Scientist: The target is yeast RAM2, the alpha subunit of protein farnesyltransferase and geranylgeranyltransferase type-1: MEEYDYSDVKPLPIETDLQDELCRIMYTEDYKRLMGLARALISLNELSPRALQLTAEIIDVAPAFYTIWNYRFNIVRHMMSESEDTVLYLNKELDWLDEVTLNNPKNYQIWSYRQSLLKLHPSPSFKRELPILKLMIDDDSKNYHVWSYRKWCCLFFSDFQHELAYASDLIETDIYNNSAWTHRMFYWVNAKDVISKVELADELQFIMDKIQLVPQNISPWTYLRGFQELFHDRLQWDSKVVDFATTFIGDVLSLPIGSPEDLPEIESSYALEFLAYHWGADPCTRDNAVKAYSLLAIKYDPIRKNLWHHKINNLN

The starting binder is a nanobody, numbered sequentially rather than by an antibody scheme: EVQLVESGGGLVQAGGSLRLFCAASGRIFSIYAMAWLRQAPGKRREWVALITSGGSTDYADSVKDRFTISRDNAKNTVSLQMNSLKPEDTAIYFCARDLTYYYDSSGYEFDYWGQGTQVTVSS

The predicted pose of the binder on its target:
């Protein structure tokens, strides 16, 4: 367990009033010893193998303690500068960090520390990051910090070659996975300087196919709206998209606005919202937008009726 | 800190079988793909078999249908069952940790290697 001798180190006691830590009534003697040693070594600015081991022991019991992560980084930076093989040293640190990640899957400070290690690394590899990233997303497909780290890696390595296929696979597994849809948008925004007409047509078909499978899924409708907003100068699909979206609302726009009981069911309230947004952008179609928002307020999304009334007021 | 130790090599007659084992140290074994490679006398090191963390496998054409790779994540071991052995299979066999995310034969990256175990197939 203990590889190092600390007998020359005088532990510094806890200075914090126990009232300031109401959710922690008692500390174990082992915890008090570890923290006392850490405070002493930090005050001495000792950047040594025993200090490195001490930070690992503290992270094992208190992984959210930012000061220890920062101290460990300072030790690693110092010791790597003295190493004959910097690449091997940092790869061993990344291996250690993988073990910490497996034991602490919800700890977000791991990913910030990992970024710092990659920035320090003389020969970092995106391929090395992929196994731990896959495992963590498979465990929790909504882990914002892991997704943020993957996006950071794509930008840091300037490497997007697998990201569209990865997002596609996750959407095939769970079409409701909004993190996968968001990552697909991240790809189109960042991976290419020029997007071909064929690629845009294929992407529209992908979006329409996924909407057709589950028309009442908000993720692909939000994605479609965002895709049009970002690429509108390069898109020639306005009539195709309007025609497609209309198939999910039947003929409800040709009916008089009456009581909710007189209106038919529709396949997607998100289609109606999409159309209202689209028509609201053009004065020539503003009356259609007002009617669509009115129908949302009356029947198809009355929980958000104040939002729809606000949208109508802003059109006028 | 990561160590890979191969065992199970030896002398066998053509048509026989051997099972190789690779013991890995460290708690992160289960998240990495693992591979077997071999180097015959006077030849370059060549890839033989790969198993992903999820258990998917791939094989070189020269050993397909004769060799089977498997892993036991609880014991941190990878094994290679070698059947219908030929003199051409004579080589030092190495276990390696594979960084390849996709089974891309042009992009093999291995960051830790074992010392190897000798397999000799007599005719």
């Amino acid at each position: 367990m203990e590889e190092y001798d600390y007998s020359d180190v005088k532990p510094l006691p806890i200075e914090t009033d126990l009232q300031d830590e109401l959710c922690r009534i008692m500390y174990t003697e082992d915890y008090k010893r570890l923290m006392g040693l850490a405070r002493a070594l930090i005050s001495l600015n000792e950047l040594s193998p025993r200090a490195l081991q001490l930070t690992a022991e503290i992270i094992d019991v208190a992984p959210a303690f930012y000061t220890i992560w920062n101290y460990r980084f300072n030790i690693v930076r110092h010791m790597m500068s003295e190493s004959e093989d910097t690449v091997l040293y940092l790869n061993k640190e990344l291996d250690w960090l993988d073990e910490v990640t497996l034991n602490n899957p919800k700890n977000y400070q791991i990913w910030s520390y990992r970024q710092s290690l990659l920035k320090l690394h003389p020969s970092p590899s995106f391929k090395r990051e992929l196994p731990i990233l896959k495992l963590m997303i498979d465990d929790d497909s909504k882990n914002y910090h892991v997704w943020s780290y993957r996006k950071w890696c794509c930008l840091f390595f300037s490497d997007f070659q697998h990201e569209l296929a990865y997002a596609s696979d996750l959407i095939e597994t769970d079409i409701y996975n909004n993190s996968a849809w968001t990552h697909r948008m991240f790809y189109w925004v960042n991976a290419k300087d020029v997007i071909s007409k064929v690629e845009l047509a294929d992407e529209l078909q992908f979006i329409m196919d996924k909407i057709q499978l589950v028309p009442q899924n908000i993720s692909p409708w939000t994605y479609l709206r965002g895709f049009q907003e970002l690429f509108h100068d390069r898109l020639q699909w306005d009539s195709k998209v309007v025609d497609f979206a209309t198939t999910f609302i039947g003929d409800v726009l040709s009916l008089p606005i009456g009581s909710p009981e007189d209106l038919p069911e529709i396949e997607s309230s998100y289609a109606l919202e999409f159309l209202a947004y689209h028509w609201g952008a053009d004065p020539c179609t503003r009356d259609n937008a007002v009617k669509a928002y009115s129908l949302l307020a009356i029947k198809y999304d009355p929980i958000r009726k104040n939002l729809w009334h606000h949208k109508i007021n802003n059109l006028n | 800190e990561v160590q890979l130790v191969e065992s199970g090599g030896g002398l066998v007659q053509a048509g026989g079988s051997l099972r190789l084992f690779c013991a890995a140290s460290g708690r992160i074994f289960s998240i990495y793909a693992m591979a077997w490679l071999r180097q015959a006398p006077g030849k370059r090191r060549e890839w033989v078999a790969l198993i992903t963390s999820g258990g998917s496998t791939d094989y070189a054409d020269s050993v397909k249908d004769r060799f089977t790779i498997s892993r036991d994540n609880a014991k941190n071991t990878v094994s290679l069952q070698m059947n219908s052995l030929k003199p051409e299979d004579t080589a030092i066999y190495f276990c390696a940790r594979d960084l390849t995310y996709y089974y891309d034969s042009s992009g093999y990256e291995f960051d830790y290697w074992g010392q190897g175990t000798q397999v000799t197939v007599s005719s």

What is the site like?

Colleague: It is a helical surface where the target's nonpolar Leu102, Leu130, Pro131 and Leu135 lie among charged residues such as Asp95, Asp98, Lys127 and Arg128. All structures and outcomes here are computed, with no experimental confirmation.

Scientist: What does phenylalanine in place of Arg27 do in the binder's CDR1 loop?

Colleague: Computed binding goes up sharply. The starting nanobody has no reliable placement, whereas this mutant settles with Phe27 grazing target Glu99. So light a contact hardly explains the gain. The mutant becomes the parent sequence, on which further mutations are made.

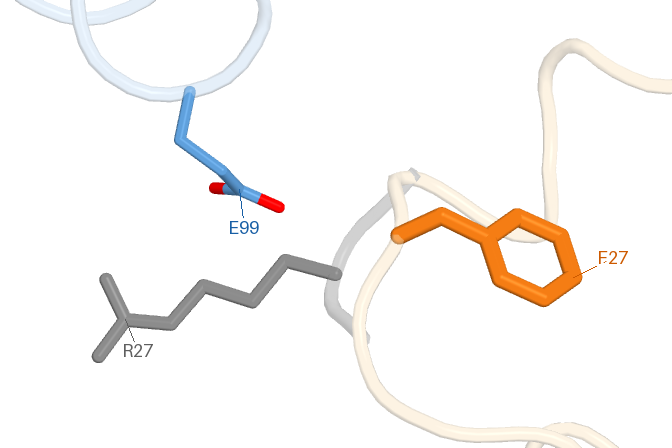
Phenylalanine (orange) in place of Arg27 (gray), with target Glu99 (blue). Throughout, dashed lines are the polar contacts of just the one model drawn; the text goes by what most predictions agree on, which may be fewer bonds.

Scientist: And leucine in place of Ile28, with threonine in place of Tyr101 in CDR3?

Colleague: Computed binding goes far down, so the parent stays. Ile28 had rested against target Asp98 and Leu102, and Tyr101 against target Leu130. The mutant cannot be placed with confidence, and neither mutation can be blamed separately.

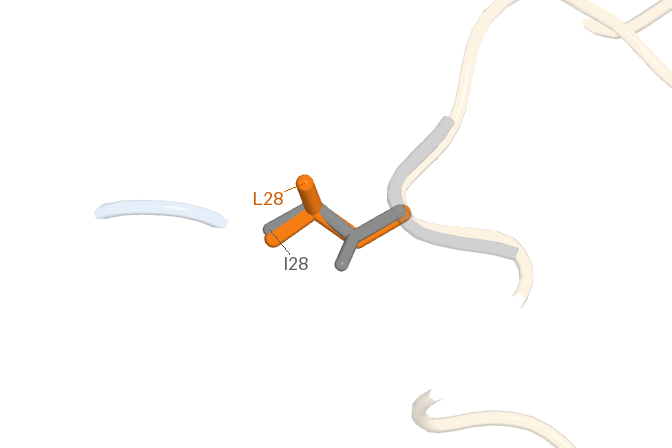
Leucine in place of Ile28.

Scientist: What about leucine in place of Ile28, tryptophan in place of Tyr32 and glutamate in place of Ser105?

Colleague: Computed binding goes up, and all three are kept. Leu28 retains isoleucine's contacts and adds target Glu99. Trp32 gives up tyrosine's hydrogen bond to target Asp98, but its broader ring covers target Arg128 as well as Pro131. Glu105, at a previously unengaged CDR3 position, forms a salt bridge with target Lys127 and a hydrogen bond to target His162. Any of these could contribute.

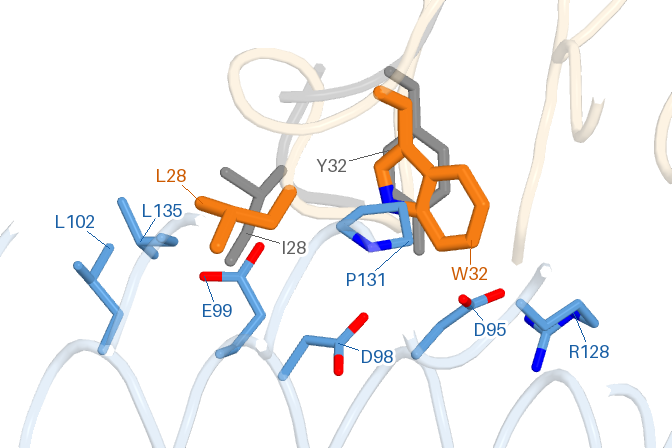
Leucine in place of Ile28 and tryptophan in place of Tyr32, with target residues including Asp98, Glu99, Leu102, Arg128 and Pro131.

Scientist: Proline in place of Tyr102?

Colleague: Computed binding holds about level, and the parent stays. Proline loses tyrosine's contact with target His162, and binder Glu105 disengages. New contacts, including binder Tyr103 against target Ala165, may compensate.

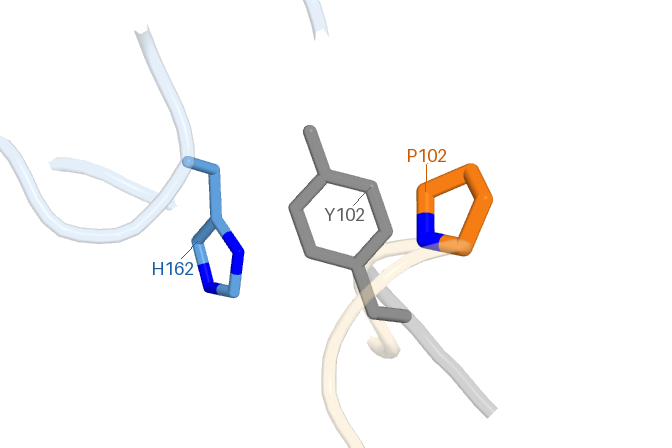
Proline in place of Tyr102, with target His162.

Scientist: In CDR2, arginine in place of Thr52?

Colleague: There is little change in computed binding, so it isn't adopted. Neither side chain steadily touches the target. Binder Tyr102 gains hydrogen bonds to target Arg150 and His162, while binder Glu105 loses its partners.

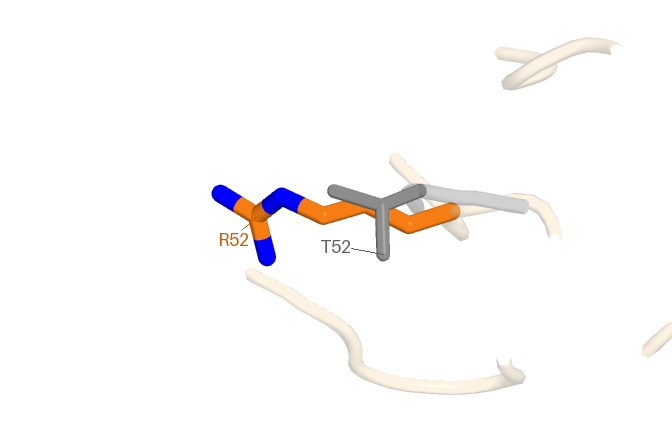
Arginine in place of Thr52.

Scientist: Suppose those two mutations come together, plus threonine in place of Tyr108?

Colleague: Computed binding goes up, giving a new parent sequence. Positions 52 and 108 make no lasting contact before or after. Pro102 just brushes target Leu130, Glu105 disengages, and binder Tyr103 now lies against target His162 and Ala165. Proline's constrained backbone may reshape CDR3, but it brought no gain alone, so the credit belongs to the combination.

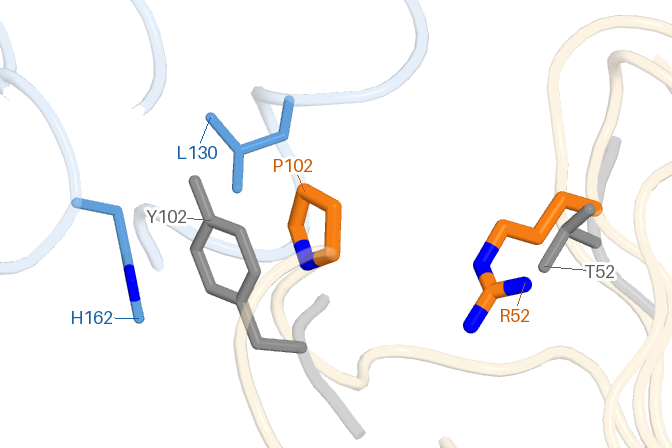
Proline in place of Tyr102 and arginine in place of Thr52, with target Leu130 and His162.

Scientist: How about glutamate in place of Trp32, tryptophan in place of Leu99, phenylalanine in place of Tyr101 and valine in place of Tyr112?

Colleague: Computed binding goes down steeply, and the set is dropped. No dependable pose remains. In the parent, Trp32 and Leu99 both lean on target Arg128, Tyr101 hydrogen-bonds to target Asp159, and Tyr112 skims the surface. Lost ring packing or crowding at 99 could be responsible.

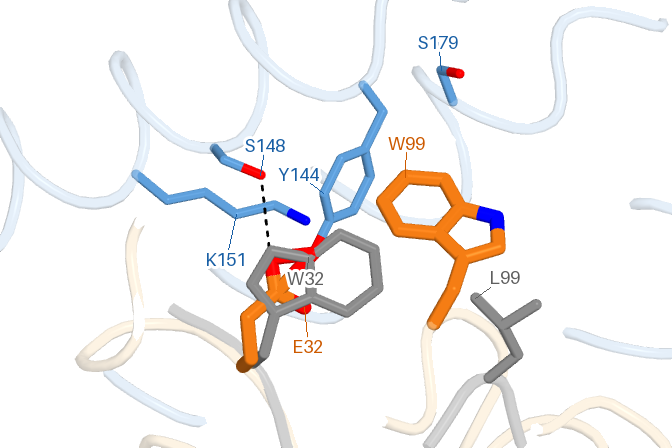
Glutamate in place of Trp32 and tryptophan in place of Leu99, with target Tyr144, Ser148, Lys151 and Ser179.

Scientist: And arginine in place of Leu28, leucine in place of Ile31, lysine in place of Leu99 and threonine in place of Tyr103?

Colleague: These send computed binding far down, leaving the pose uncertain and the parent unchanged. Leu28 had met target Leu102, Ile31 the nonpolar patch around target Ile132, and Tyr103 had hydrogen-bonded to target Asp169. Lysine at 99 might also repel target Lys127 and Arg128, where leucine sat, but no cause is isolated.

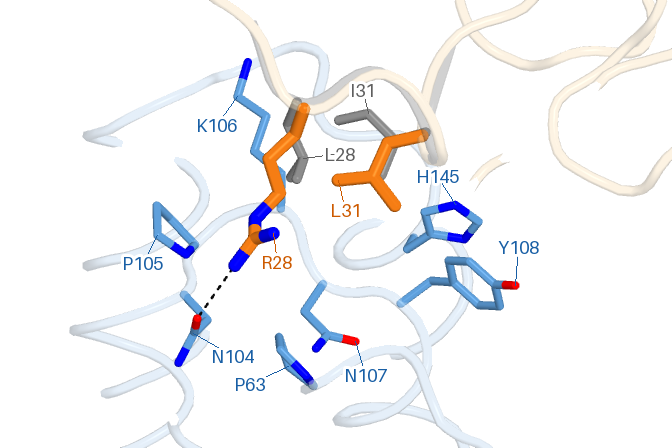
Leucine in place of Ile31 and arginine in place of Leu28, with target residues including Pro63, Asn104, Lys106 and His145.

Scientist: What of lysine in place of Ser30, glutamate in place of Gly54, tyrosine in place of Asp58, threonine in place of Tyr101 and leucine in place of Ser106?

Colleague: Computed binding goes up, and all five carry forward. Lys30 newly reaches target Leu102, while 54, 58 and 106 remain unengaged. The smaller Thr101 loses tyrosine's contacts with target Lys127 and Asp159, and binder Asp104 now pairs with that lysine. Both mutations of the earlier rejected pair, Leu28 and Thr101, are now present, so context seems to matter.

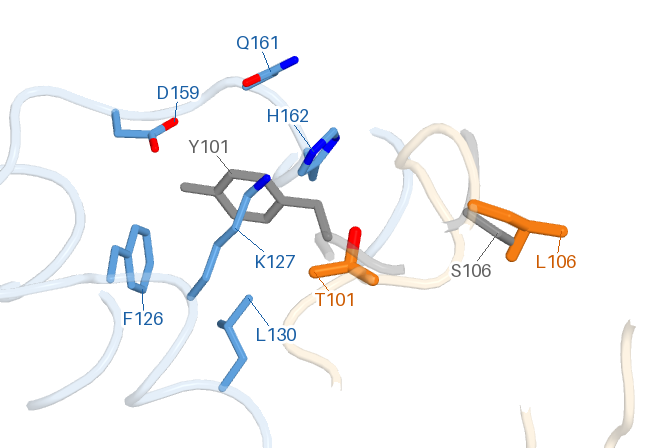
Threonine in place of Tyr101 and leucine in place of Ser106, with target residues including Lys127, Leu130, Asp159 and His162.

Scientist: Valine in place of Trp32?

Colleague: Computed binding goes down a long way, so tryptophan stays. Valine still touches target Pro131 but no longer Arg128, and binder Leu28 slips off target Leu102. New CDR3 contacts don't make up the loss. A short, branched side chain probably cannot span the surface that the flat ring covers.

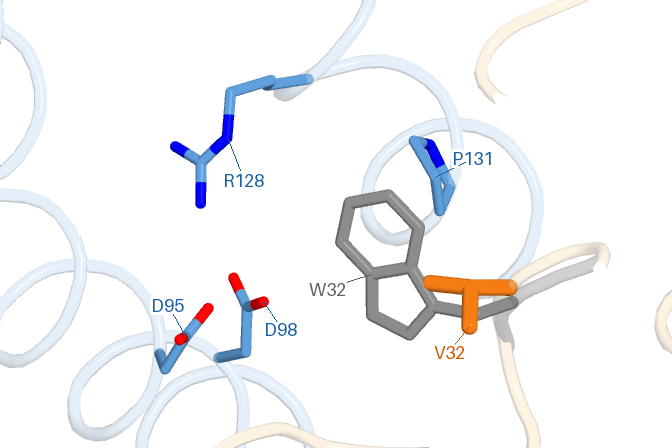
Valine in place of Trp32, with target Asp95, Asp98, Arg128 and Pro131.

Scientist: Serine in place of Ala35, alanine in place of Glu105 and glutamate in place of Thr108?

Colleague: Computed binding is essentially unchanged, and the parent stands. None of these positions holds a stable target contact in either version.

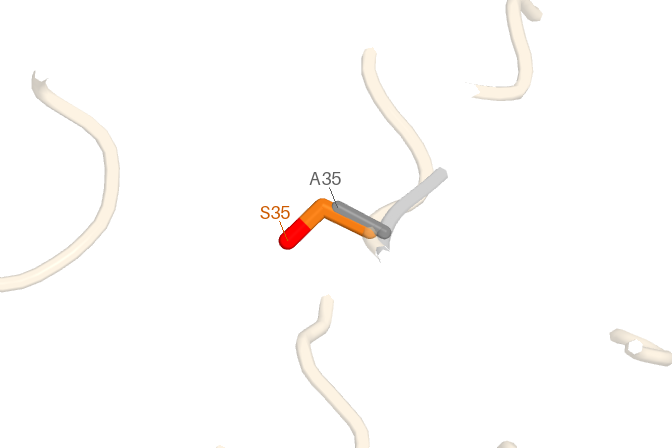
Serine in place of Ala35.

Scientist: What about serine in place of Glu105 with isoleucine in place of Leu106?

Colleague: Computed binding goes down slightly, and neither is kept. Both positions lack direct contacts, so the effect may be indirect: binder Tyr103 loses packing against target Tyr166 and Asp169, and binder Asp104 its hydrogen bond to target His162.

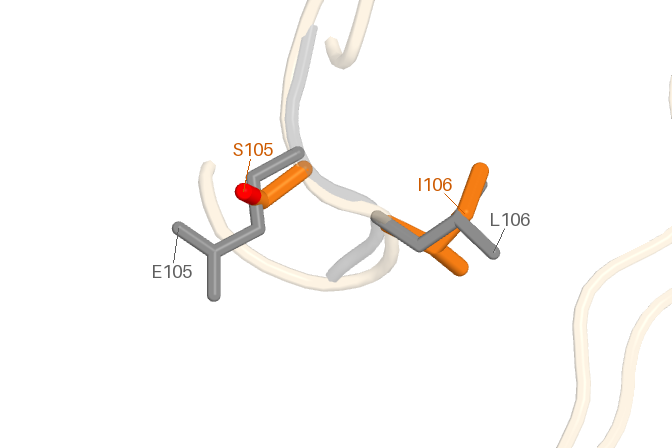
Serine in place of Glu105 and isoleucine in place of Leu106.

Scientist: Serine in place of Ala35 with valine in place of Thr100?

Colleague: Computed binding edges up, making this the parent sequence. Neither position engages the target, before or after. Binder Thr101 settles against target Leu130 and binder Tyr112 against target Asp95, while Tyr103 sheds some packing, suggesting a small loop adjustment.

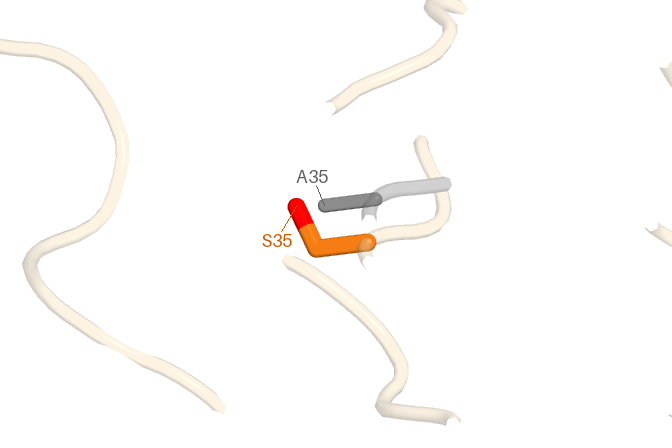
Serine in place of Ala35.

Scientist: Threonine in place of Val100, asparagine in place of Thr101 and alanine in place of Glu105?

Colleague: That takes computed binding down a little, so the parent remains. Of the three, only position 101 touches the target, trading Leu130 for His162. Binder Tyr112 also lets go of target Asp95.

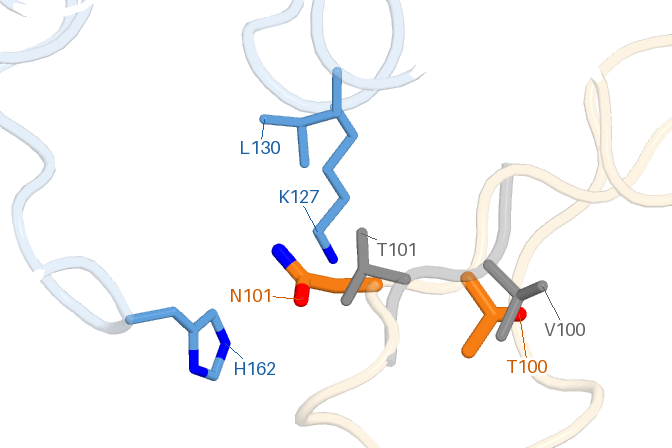
Asparagine in place of Thr101 and threonine in place of Val100, with target Lys127, Leu130 and His162.

Scientist: Asparagine in place of Ser35 with threonine in place of Val100?

Colleague: Computed binding goes slightly down, and the mutant is set aside. Neither position makes steady contact. Binder Leu28 gains a backbone hydrogen bond to target Glu99, but Tyr112 again leaves target Asp95.

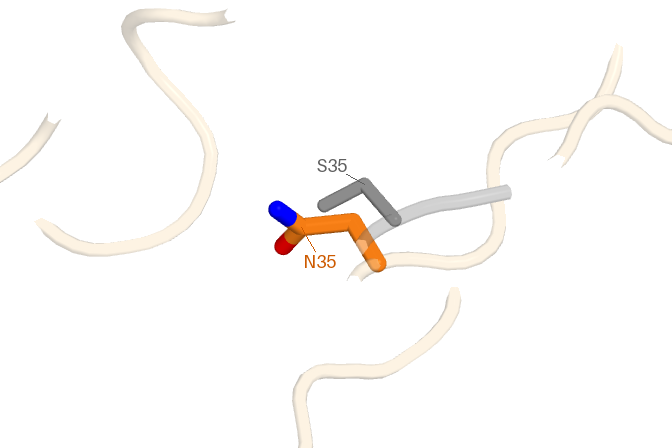
Asparagine in place of Ser35.

Scientist: And threonine in place of Val100 with valine in place of Thr108?

Colleague: Computed binding barely moves, so the parent is retained. Both positions stay unengaged. Binder Tyr112 loses its hydrogen bond to target Asp95 here too, so that loss alone doesn't account for the preceding dips. Gains such as binder Leu28 against target Glu99 may offset it.

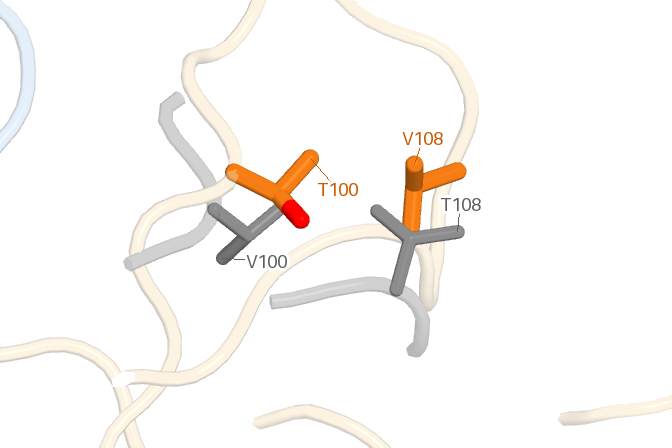
Threonine in place of Val100 and valine in place of Thr108.

Scientist: Which design comes out best overall?

Colleague: The mutant that added Ser35 and Val100, with a confidently modelled interface and computed binding far above the start: EVQLVESGGGLVQAGGSLRLFCAASGFLFKIWAMSWLRQAPGKRREWVALIRSEGSTYYADSVKDRFTISRDNAKNTVSLQMNSLKPEDTAIYFCARDLVTPYDELGTEFDYWGQGTQVTVSS

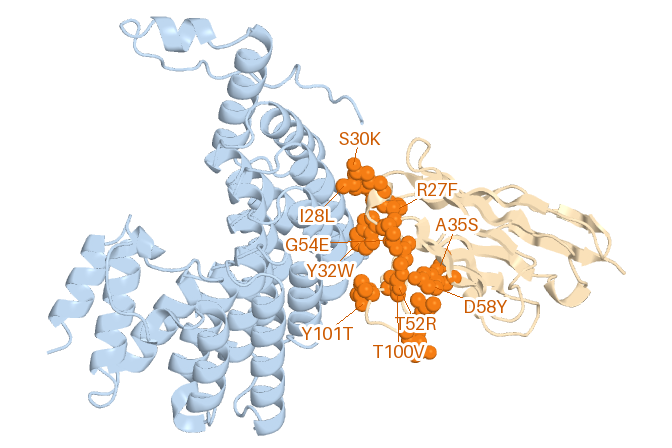
The final complex, with the target pale blue, the binder pale orange and side chains that differ from the start as orange spheres.

Scientist: So what does this target want from a binder?

Colleague: The predictions favor an aromatic, nonpolar CDR1. Single mutations support Phe27, which ends up against target Asp95, and Trp32, across target Arg128 and Pro131. Beside them, aliphatic Leu28 meets target Asp98 and Leu102, and Ile31 covers target Pro131, Ile132 and Leu135.

In CDR3, where the evidence comes from contacts and combined mutations, they favor Tyr103 against target His162 and Ala165, hydrogen-bonded to Asp169, and Tyr112 at target Asp95. Charges are complementary: binder Asp104 and Glu109 pair with target Lys127, binder Asp111 with target Arg128, binder Arg97 with target Asp95, and the framework's Glu1 with target Lys92.

The predictions argue against arginine at binder position 27 and against shrinking Trp32 to valine. More tentatively, they discourage charges at 28, 32 and 99, which appear only alongside other mutations.